The target is a PqqD family protein from Bdellovibrionota.

Target sequence: MNPKIKSNISWQRIEDEVLIMDTAYQKKAHSLNSTASFIWEHCNGTNSIEDIAKLLSDNYETNLAESTEDVKEVINQLKSFDLLESF

Starting nanobody, numbered sequentially along the chain: QVQLVESGGGSAQPGGSLRLSCAVSGSLDNLDSVGWFRQAPGKQRELVARIYARDGDTNYADSVKGRFTISRDNGWNTVYLQSNSLKPEDSAVYYCNVIEAFAGGMIKVSYWGQGTQVTVSS

Predicted starting complex, target first:
Amino acid sequence: MNPKIKSNISWQRIEDEVLIMDTAYQKKAHSLNSTASFIWEHCNGTNSIEDIAKLLSDNYETNLAESTEDVKEVINQLKSFDLLESF
Amino acid sequence: QVQLVESGGGSAQPGGSLRLSCAVSGSLDNLDSVGWFRQAPGKQRELVARIYARDGDTNYADSVKGRFTISRDNGWNTVYLQSNSLKPEDSAVYYCNVIEAFAGGMIKVSYWGQGTQVTVSS
């Protein structure tokens, strides 16, 4: 329930966006917009999806229900890319 | 996984034409766009042309407008760059670039091909 970035993932924030380098495929990269970057950086193993959604809605002054759906969608996608620890 | 294979590069005379192809395989349910970039020795890679899957809109570098045309087949299995009125300045390695969009566009995944050399004699 508390998503956590895998420790072996190479990534860097450039301005307001995160770039994740795929070490298995040198010709493939993930780019996260500002919303997804915020979500990514809060995947530290201590925040629930609900915690991240509230932080997102507060920080971006957005609707909590919409923020919850964005967080779920991003987390599910990051999980499918094998970028998060099992939880 | 998306896989890309460029072809169609080669040598041309000034004023000549080449048709570059990018064969795209893998799931395309999340395709955002396909583009062509080029890189000449000692220069940074630059966008040449891009076509968007959503609406078929296109974007061209000023240096190629009116001379180059990006297109695709109906299934997006092949994306083309028709390169007319070639100049020595067009000499470069040309790269196909595929972008997939996920989570409503909040996450994008970028793939690059190996490149195909275009050489326009001076």
């Amino acid at each position: 329930m508390n998503p956590k970035i895998k420790s072996n993932i190479s990534w860097q924030r450039i301005e307001d966006e995160v770039l994740i380098m795929d070490t298995a495929y040198q010709k493939k990269a993930h780019s996260l917009n500002s919303t997804a970057s915020f979500i990514w950086e809060h995947c530290n193993g201590t925040n629930s999806i609900e915690d991240i959604a509230k932080l997102l809605s507060d920080n971006y002054e957005t609707n909590l229900a919409e923020s919850t759906e964005d967080v779920k969608e991003v987390i599910n996608q990051l999980k499918s890319f094998d970028l998060l620890e099992s939880f | 996984q998306v896989q890309l294979v460029e072809s169609g590069g080669g040598s041309a005379q000034p004023g000549g034409s080449l048709r570059l192809s990018c064969a795209v395989s893998g799931s395309l349910d999340n395709l955002d766009s396909v583009g062509w970039f080029r890189q000449a020795p000692g220069k940074q890679r630059e966008l040449v042309a891009r076509i968007y899957a959503r609406d078929g809109d296109t974007n061209y570098a000023d240096s190629v407008k009116g001379r180059f045309t990006i297109s695709r087949d109906n299934g997006w299995n092949t994306v083309y760059l028709q390169s007319n009125s070639l100049k020595p300045e067009d000499s470069a390695v040309y790269y196909c670039n595929v972008i997939e969009a996920f989570a409503g566009g909040m996450i994008k995944v970028s793939y690059w091909g190996q490149g195909t050399q275009v050489t326009v004699s001076s």

All structures and effects on binding described here are inferred by computation, and none has been observed experimentally.

## Mutant 1

With V109I and Y111D, predicted binding is greatly reduced. In the starting design, the first baseline, CDR3 residue Val109 rests against target Lys28, His30 and Phe81, while Tyr111 lies along Lys28. The mutant cannot be placed reliably, so either the added bulk or the lost ring could be responsible.

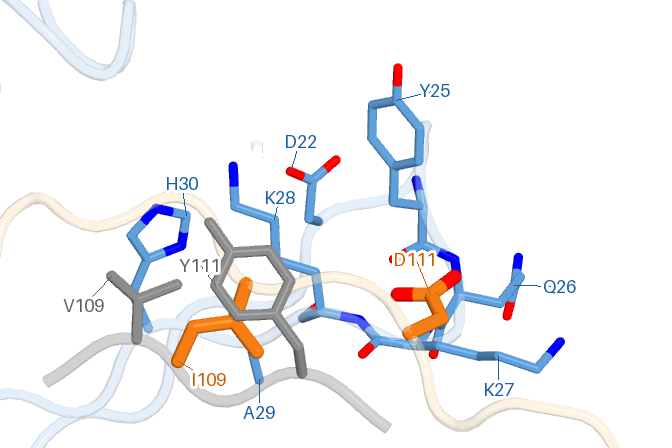
V109I and Y111D overlaid on the baseline pose near target Lys28 and His30, with old side chains gray, new ones orange and target residues blue. The close-ups each come from a single predicted structure, whose polar contacts are dashed; the discussion ignores those that don't recur across predictions.

## Mutant 2

The pair I107F and Y111F is strongly disfavored by the calculation. Binder Ile107 occupies a hydrophobic patch formed by target Leu32, Val74, Gln77 and Leu78. A rigid ring may fit there poorly, but no dependable complex emerges, and the loss of the Tyr111 hydroxyl may also matter.

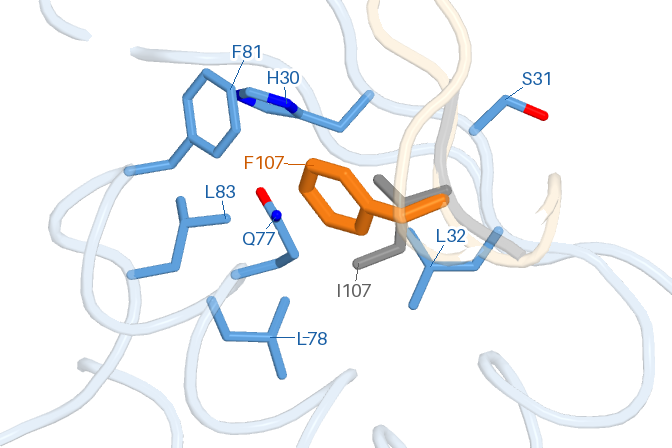
I107F with target Leu32, Gln77, Leu78 and Phe81.

## Mutant 3

D55N and F102Y leave predicted binding essentially unchanged. Binder position 55, in CDR2, makes no lasting contact as either residue. In CDR3, Tyr102 meets target Gln77 and Phe81 just as phenylalanine does. Neither edit is retained.

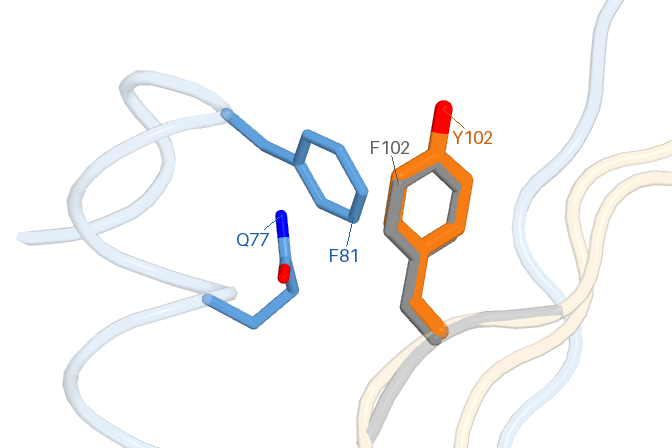
F102Y with target Gln77 and Phe81.

## Mutant 4

Under A103R and Y111W, the modelled interface deteriorates sharply. Binder Ala103 touches target Glu73, so arginine might seem a natural partner, yet the mutant has no reliable binding mode. Both edits enlarge a contacting side chain, and their effects cannot be separated.

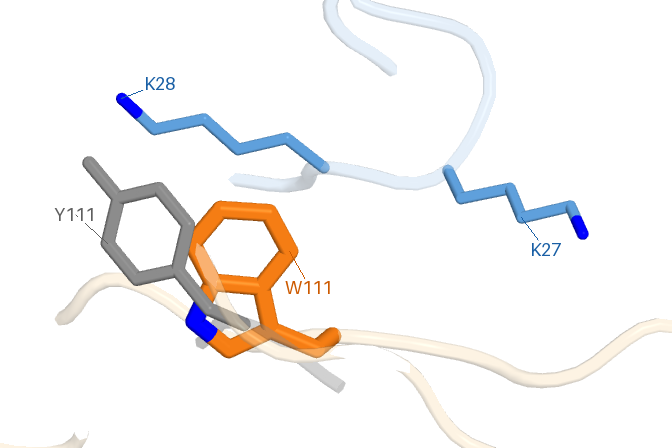
Y111W with target Lys27 and Lys28.

## Mutant 5

M106N with S110W comes out behind in the prediction. Both CDR3 positions keep their backbone hydrogen bonds, to target Asn33 and Ala29 respectively, and add a hydrogen bond each, to Asn33 and Ser31. However, the shorter Asn106 loses methionine's contacts with target Thr35 and Asp70, and binder Ile107 leaves target Val74. The new bonds apparently do not repay the lost packing.

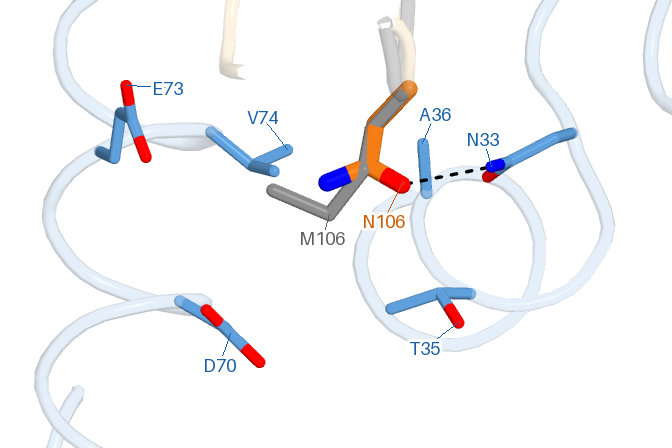
M106N with target Asn33, Thr35, Asp70 and Val74.

## Mutant 6

F102L alone is predicted to be highly deleterious. Binder Leu102 still reaches target Gln77 and Phe81, so the contacts do not explain the loss. Since tyrosine is tolerated, this pose may depend on a flat aromatic surface here.

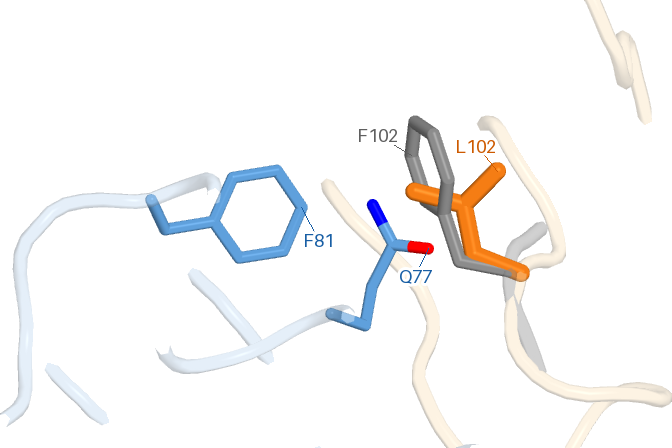
F102L with target Gln77 and Phe81.

## Mutant 7

On its own, F102Y is predicted to be neutral. The ring keeps its contacts with target Gln77 and Phe81, and the hydroxyl finds no new partner. The starting design remains the baseline.

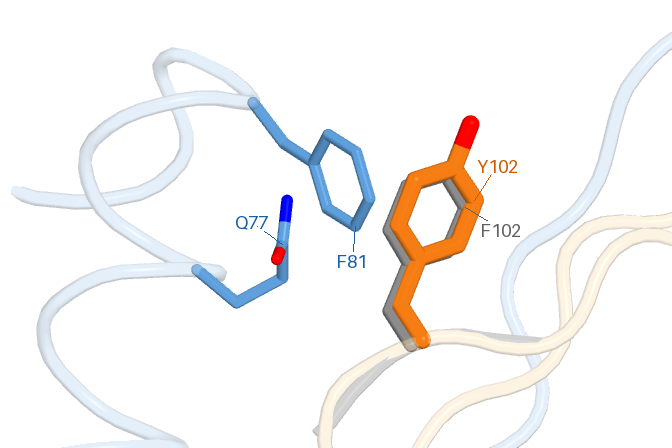
F102Y beside target Gln77 and Phe81.

## Mutant 8

When M106K is combined with S110G, the modelled interface improves. Binder Lys106 gives up methionine's contacts with target Thr35, Asp70 and Val74 but forms a salt bridge with Glu73, a plausible match for this acidic helix. Both edited positions keep their backbone hydrogen bonds.

The pose also shifts. Framework Phe37 now meets target Leu19 and Met21, and framework Gln44 meets target Ser10, while binder Phe102 and Ala103 leave the helix. Neither edit can take sole credit, and both enter the baseline.

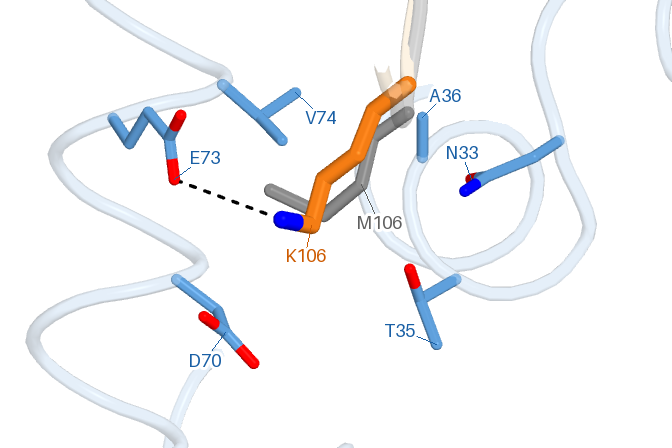
M106K with target Asn33, Asp70, Glu73 and Val74.

## Mutant 9

K108N is favored by the calculation. The backbone-mediated bonds from this CDR3 position to target His30 and Ser31 persist, and lysine's packing against Ser31 gives way to an additional hydrogen bond. A short amide seems well suited to that small polar neighbor. Asn108 joins the baseline.

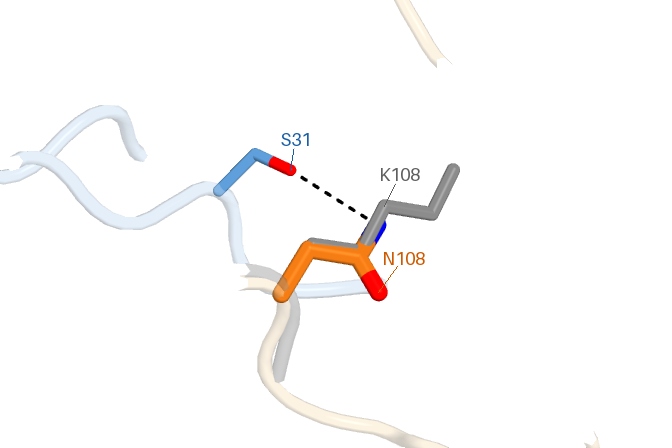
K108N with target Ser31.

## Mutant 10

Predicted binding falls steeply with G110P. Binder Gly110 pairs through its backbone with target Ala29. Proline lacks an amide hydrogen and restricts the chain, which probably disrupts this pairing and would explain why no credible complex is found.

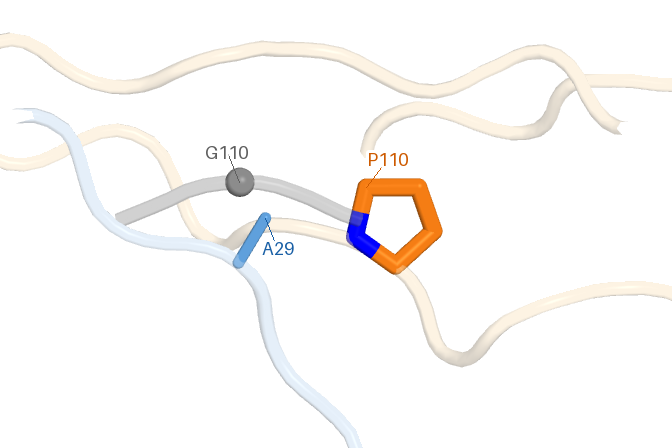
G110P overlaid on the baseline pose beside target Ala29.

## Mutant 11

Together, V109F and G110Q come out far behind in the prediction. They add bulk at adjacent binder positions, one facing target Lys28, His30 and Phe81 and the other bonded to Ala29. The mutant's placement is too uncertain to show which edit does the damage.

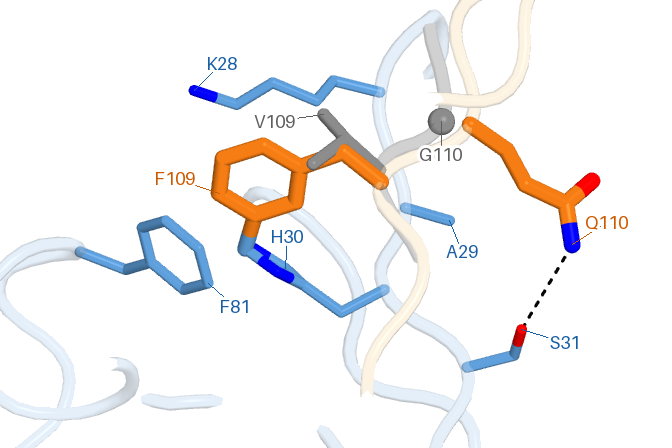
V109F and G110Q with target Lys28, Ala29, His30 and Phe81.

## Mutant 12

The calculation disfavors I99Y. CDR3 residue Ile99 touches target Ser31, and tyrosine extends this contact to Ala29 and His30. Binder Arg50 and Phe102 also gain contacts. However, binder Asn108 loses its additional bond to target Ser31, Val109 leaves target His30, and Tyr111 leaves target Lys28. The ring may be prying CDR3 away from the strand.

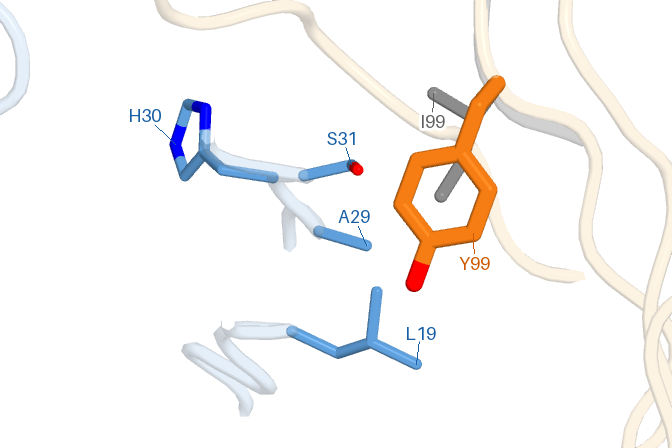
I99Y with target Leu19, Ala29, His30 and Ser31.

## Mutant 13

With V109F alone, the modelled interface deteriorates markedly. Binder Phe109 keeps target Lys28 and His30 but misses Phe81, while binder Gln44, Ile99 and Tyr111 each lose a contact. This particular ring appears to seat badly, and it could account for much of the loss in mutant 11.

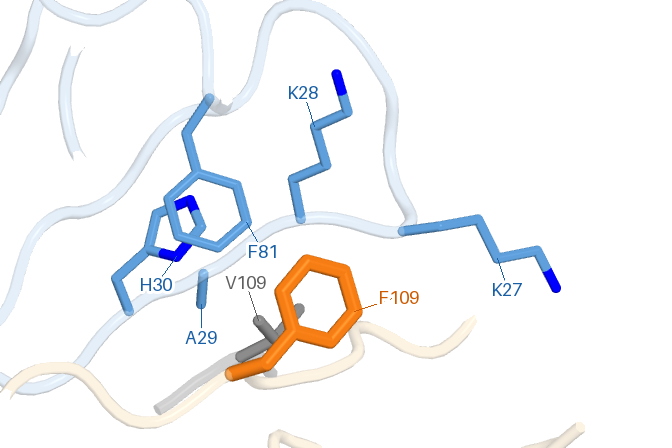
V109F with target Lys28, His30 and Phe81.

## Mutant 14

N97R and I99N greatly reduce predicted binding. In CDR3, Asn97 grazes target Ala29 and Ile99 rests on target Ser31, but neither replacement holds a contact. The binder moves, returning Phe102 and Ala103 to the target helix while framework contacts with target Ser10, Met21 and Thr23 disappear. The exchange looks costly, although it cannot be assigned to one edit.

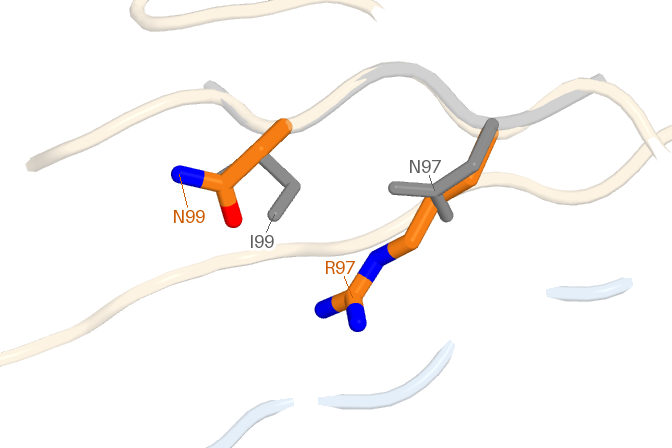
N97R and I99N, with the old binder overlaid on the new pose and no target residue near enough to draw.

## Mutant 15

The reversion G110S is predicted to be severely deleterious, and no reliable pose remains. Serine bonds to target Ala29 in the starting design, and even tryptophan does so in mutant 5. The need for glycine therefore seems specific to the present baseline, whose shifted pose may demand close approach or unusual backbone angles.

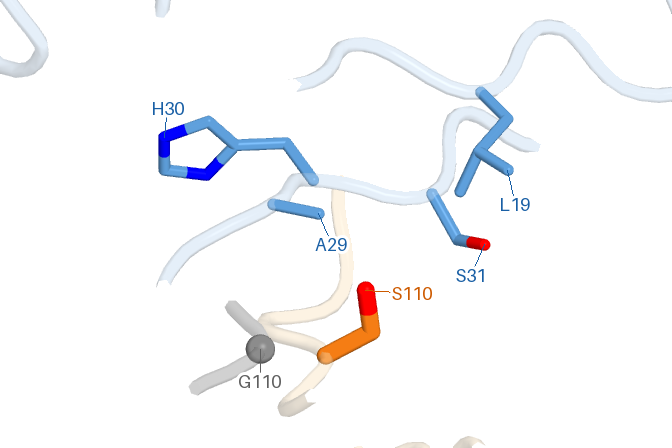
G110S with target Leu19, Ala29, His30 and Ser31.

## Mutant 16

N108K with Y111W is heavily disfavored by the calculation. Binder Lys108 gains a salt bridge to target Glu17 but keeps only the backbone-to-backbone bond among asparagine's hydrogen bonds. Binder Lys106 gains another, to target Asp70, and Trp111 still lies against target Lys28. Meanwhile, framework Gln44, Arg45 and Leu47 lose their packing against target Ser10, Thr23 and Leu19. The new salt bridges apparently cannot compensate.

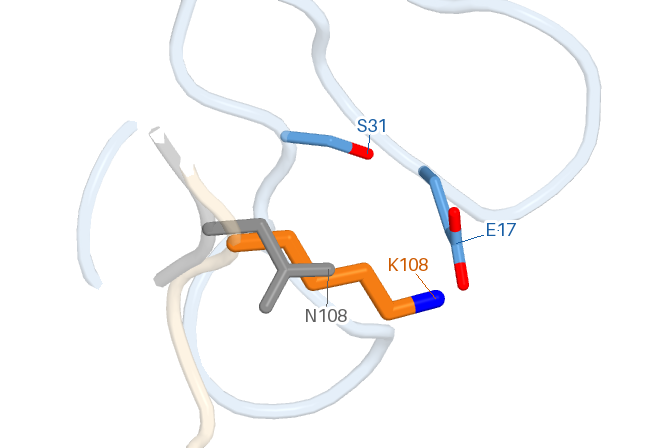
N108K with target Glu17 and Ser31.

## Mutant 17

G105R and V109W come out ahead in the prediction. Binder Arg105 only brushes target Asn33, as glycine does, whereas Trp109 retains target Lys28, His30 and Phe81, the last of which Phe109 misses. Binder Lys106 adds a salt bridge to target Asp70, and Arg50 and Trp112 gain hydrogen bonds to target Ser31 and Asp22. Binder Leu47, Arg50 and Asn108 each lose an interaction.

The indole may span this site better than a phenyl ring, but a contribution from Arg105 cannot be excluded. Both edits are retained.

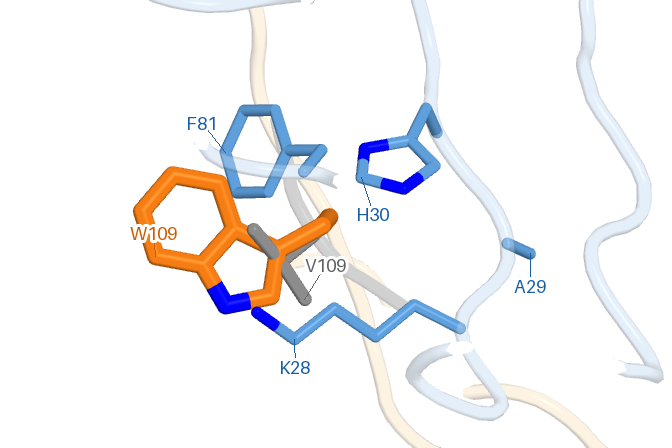
V109W with target Lys28, Ala29, His30 and Phe81.

## What the predictions favor

Mutant 17 is the best design overall. It carries G105R, M106K, K108N, V109W and S110G, and its confidently modelled interface comes out far ahead of the starting one.

Final sequence: QVQLVESGGGSAQPGGSLRLSCAVSGSLDNLDSVGWFRQAPGKQRELVARIYARDGDTNYADSVKGRFTISRDNGWNTVYLQSNSLKPEDSAVYYCNVIEAFAGRKINWGYWGQGTQVTVSS

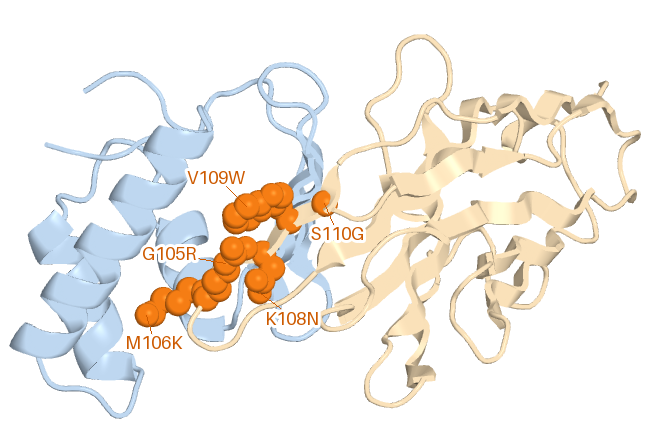
The final complex, with the target pale blue, the binder pale orange and the changed side chains as orange spheres.

The predictions favor a CDR3 that runs along the target's strand, with backbone hydrogen bonds from binder positions 106, 108 and 110 to target Asn33, Ser31 and Ala29. Along it, the preferred binder residues are lysine at 106 for target Asp70 and Glu73, isoleucine at 107 for the hydrophobic patch around target Leu32 and Leu78, asparagine at 108 and glycine at 110. Tryptophan at 109, tested only alongside Arg105, covers target Lys28, His30 and Phe81. Tyr111 is worth keeping against target Lys28, although its replacements all fare badly in pairs and none is tested alone.

The rest of the binder extends this surface. Phe37 and Leu47 supply hydrophobic contacts around target Leu19 and Met21, Trp112 covers target Met21 and Lys27 to Ala29, and Arg50 pairs with target Glu17.

The calculation disfavors proline or serine at binder position 110 in the shifted pose, phenylalanine at 109, tyrosine at 99 and, in the original pose, leucine at 102. More generally, it argues against gaining a hydrogen bond or salt bridge at the expense of packing along CDR3 or the framework.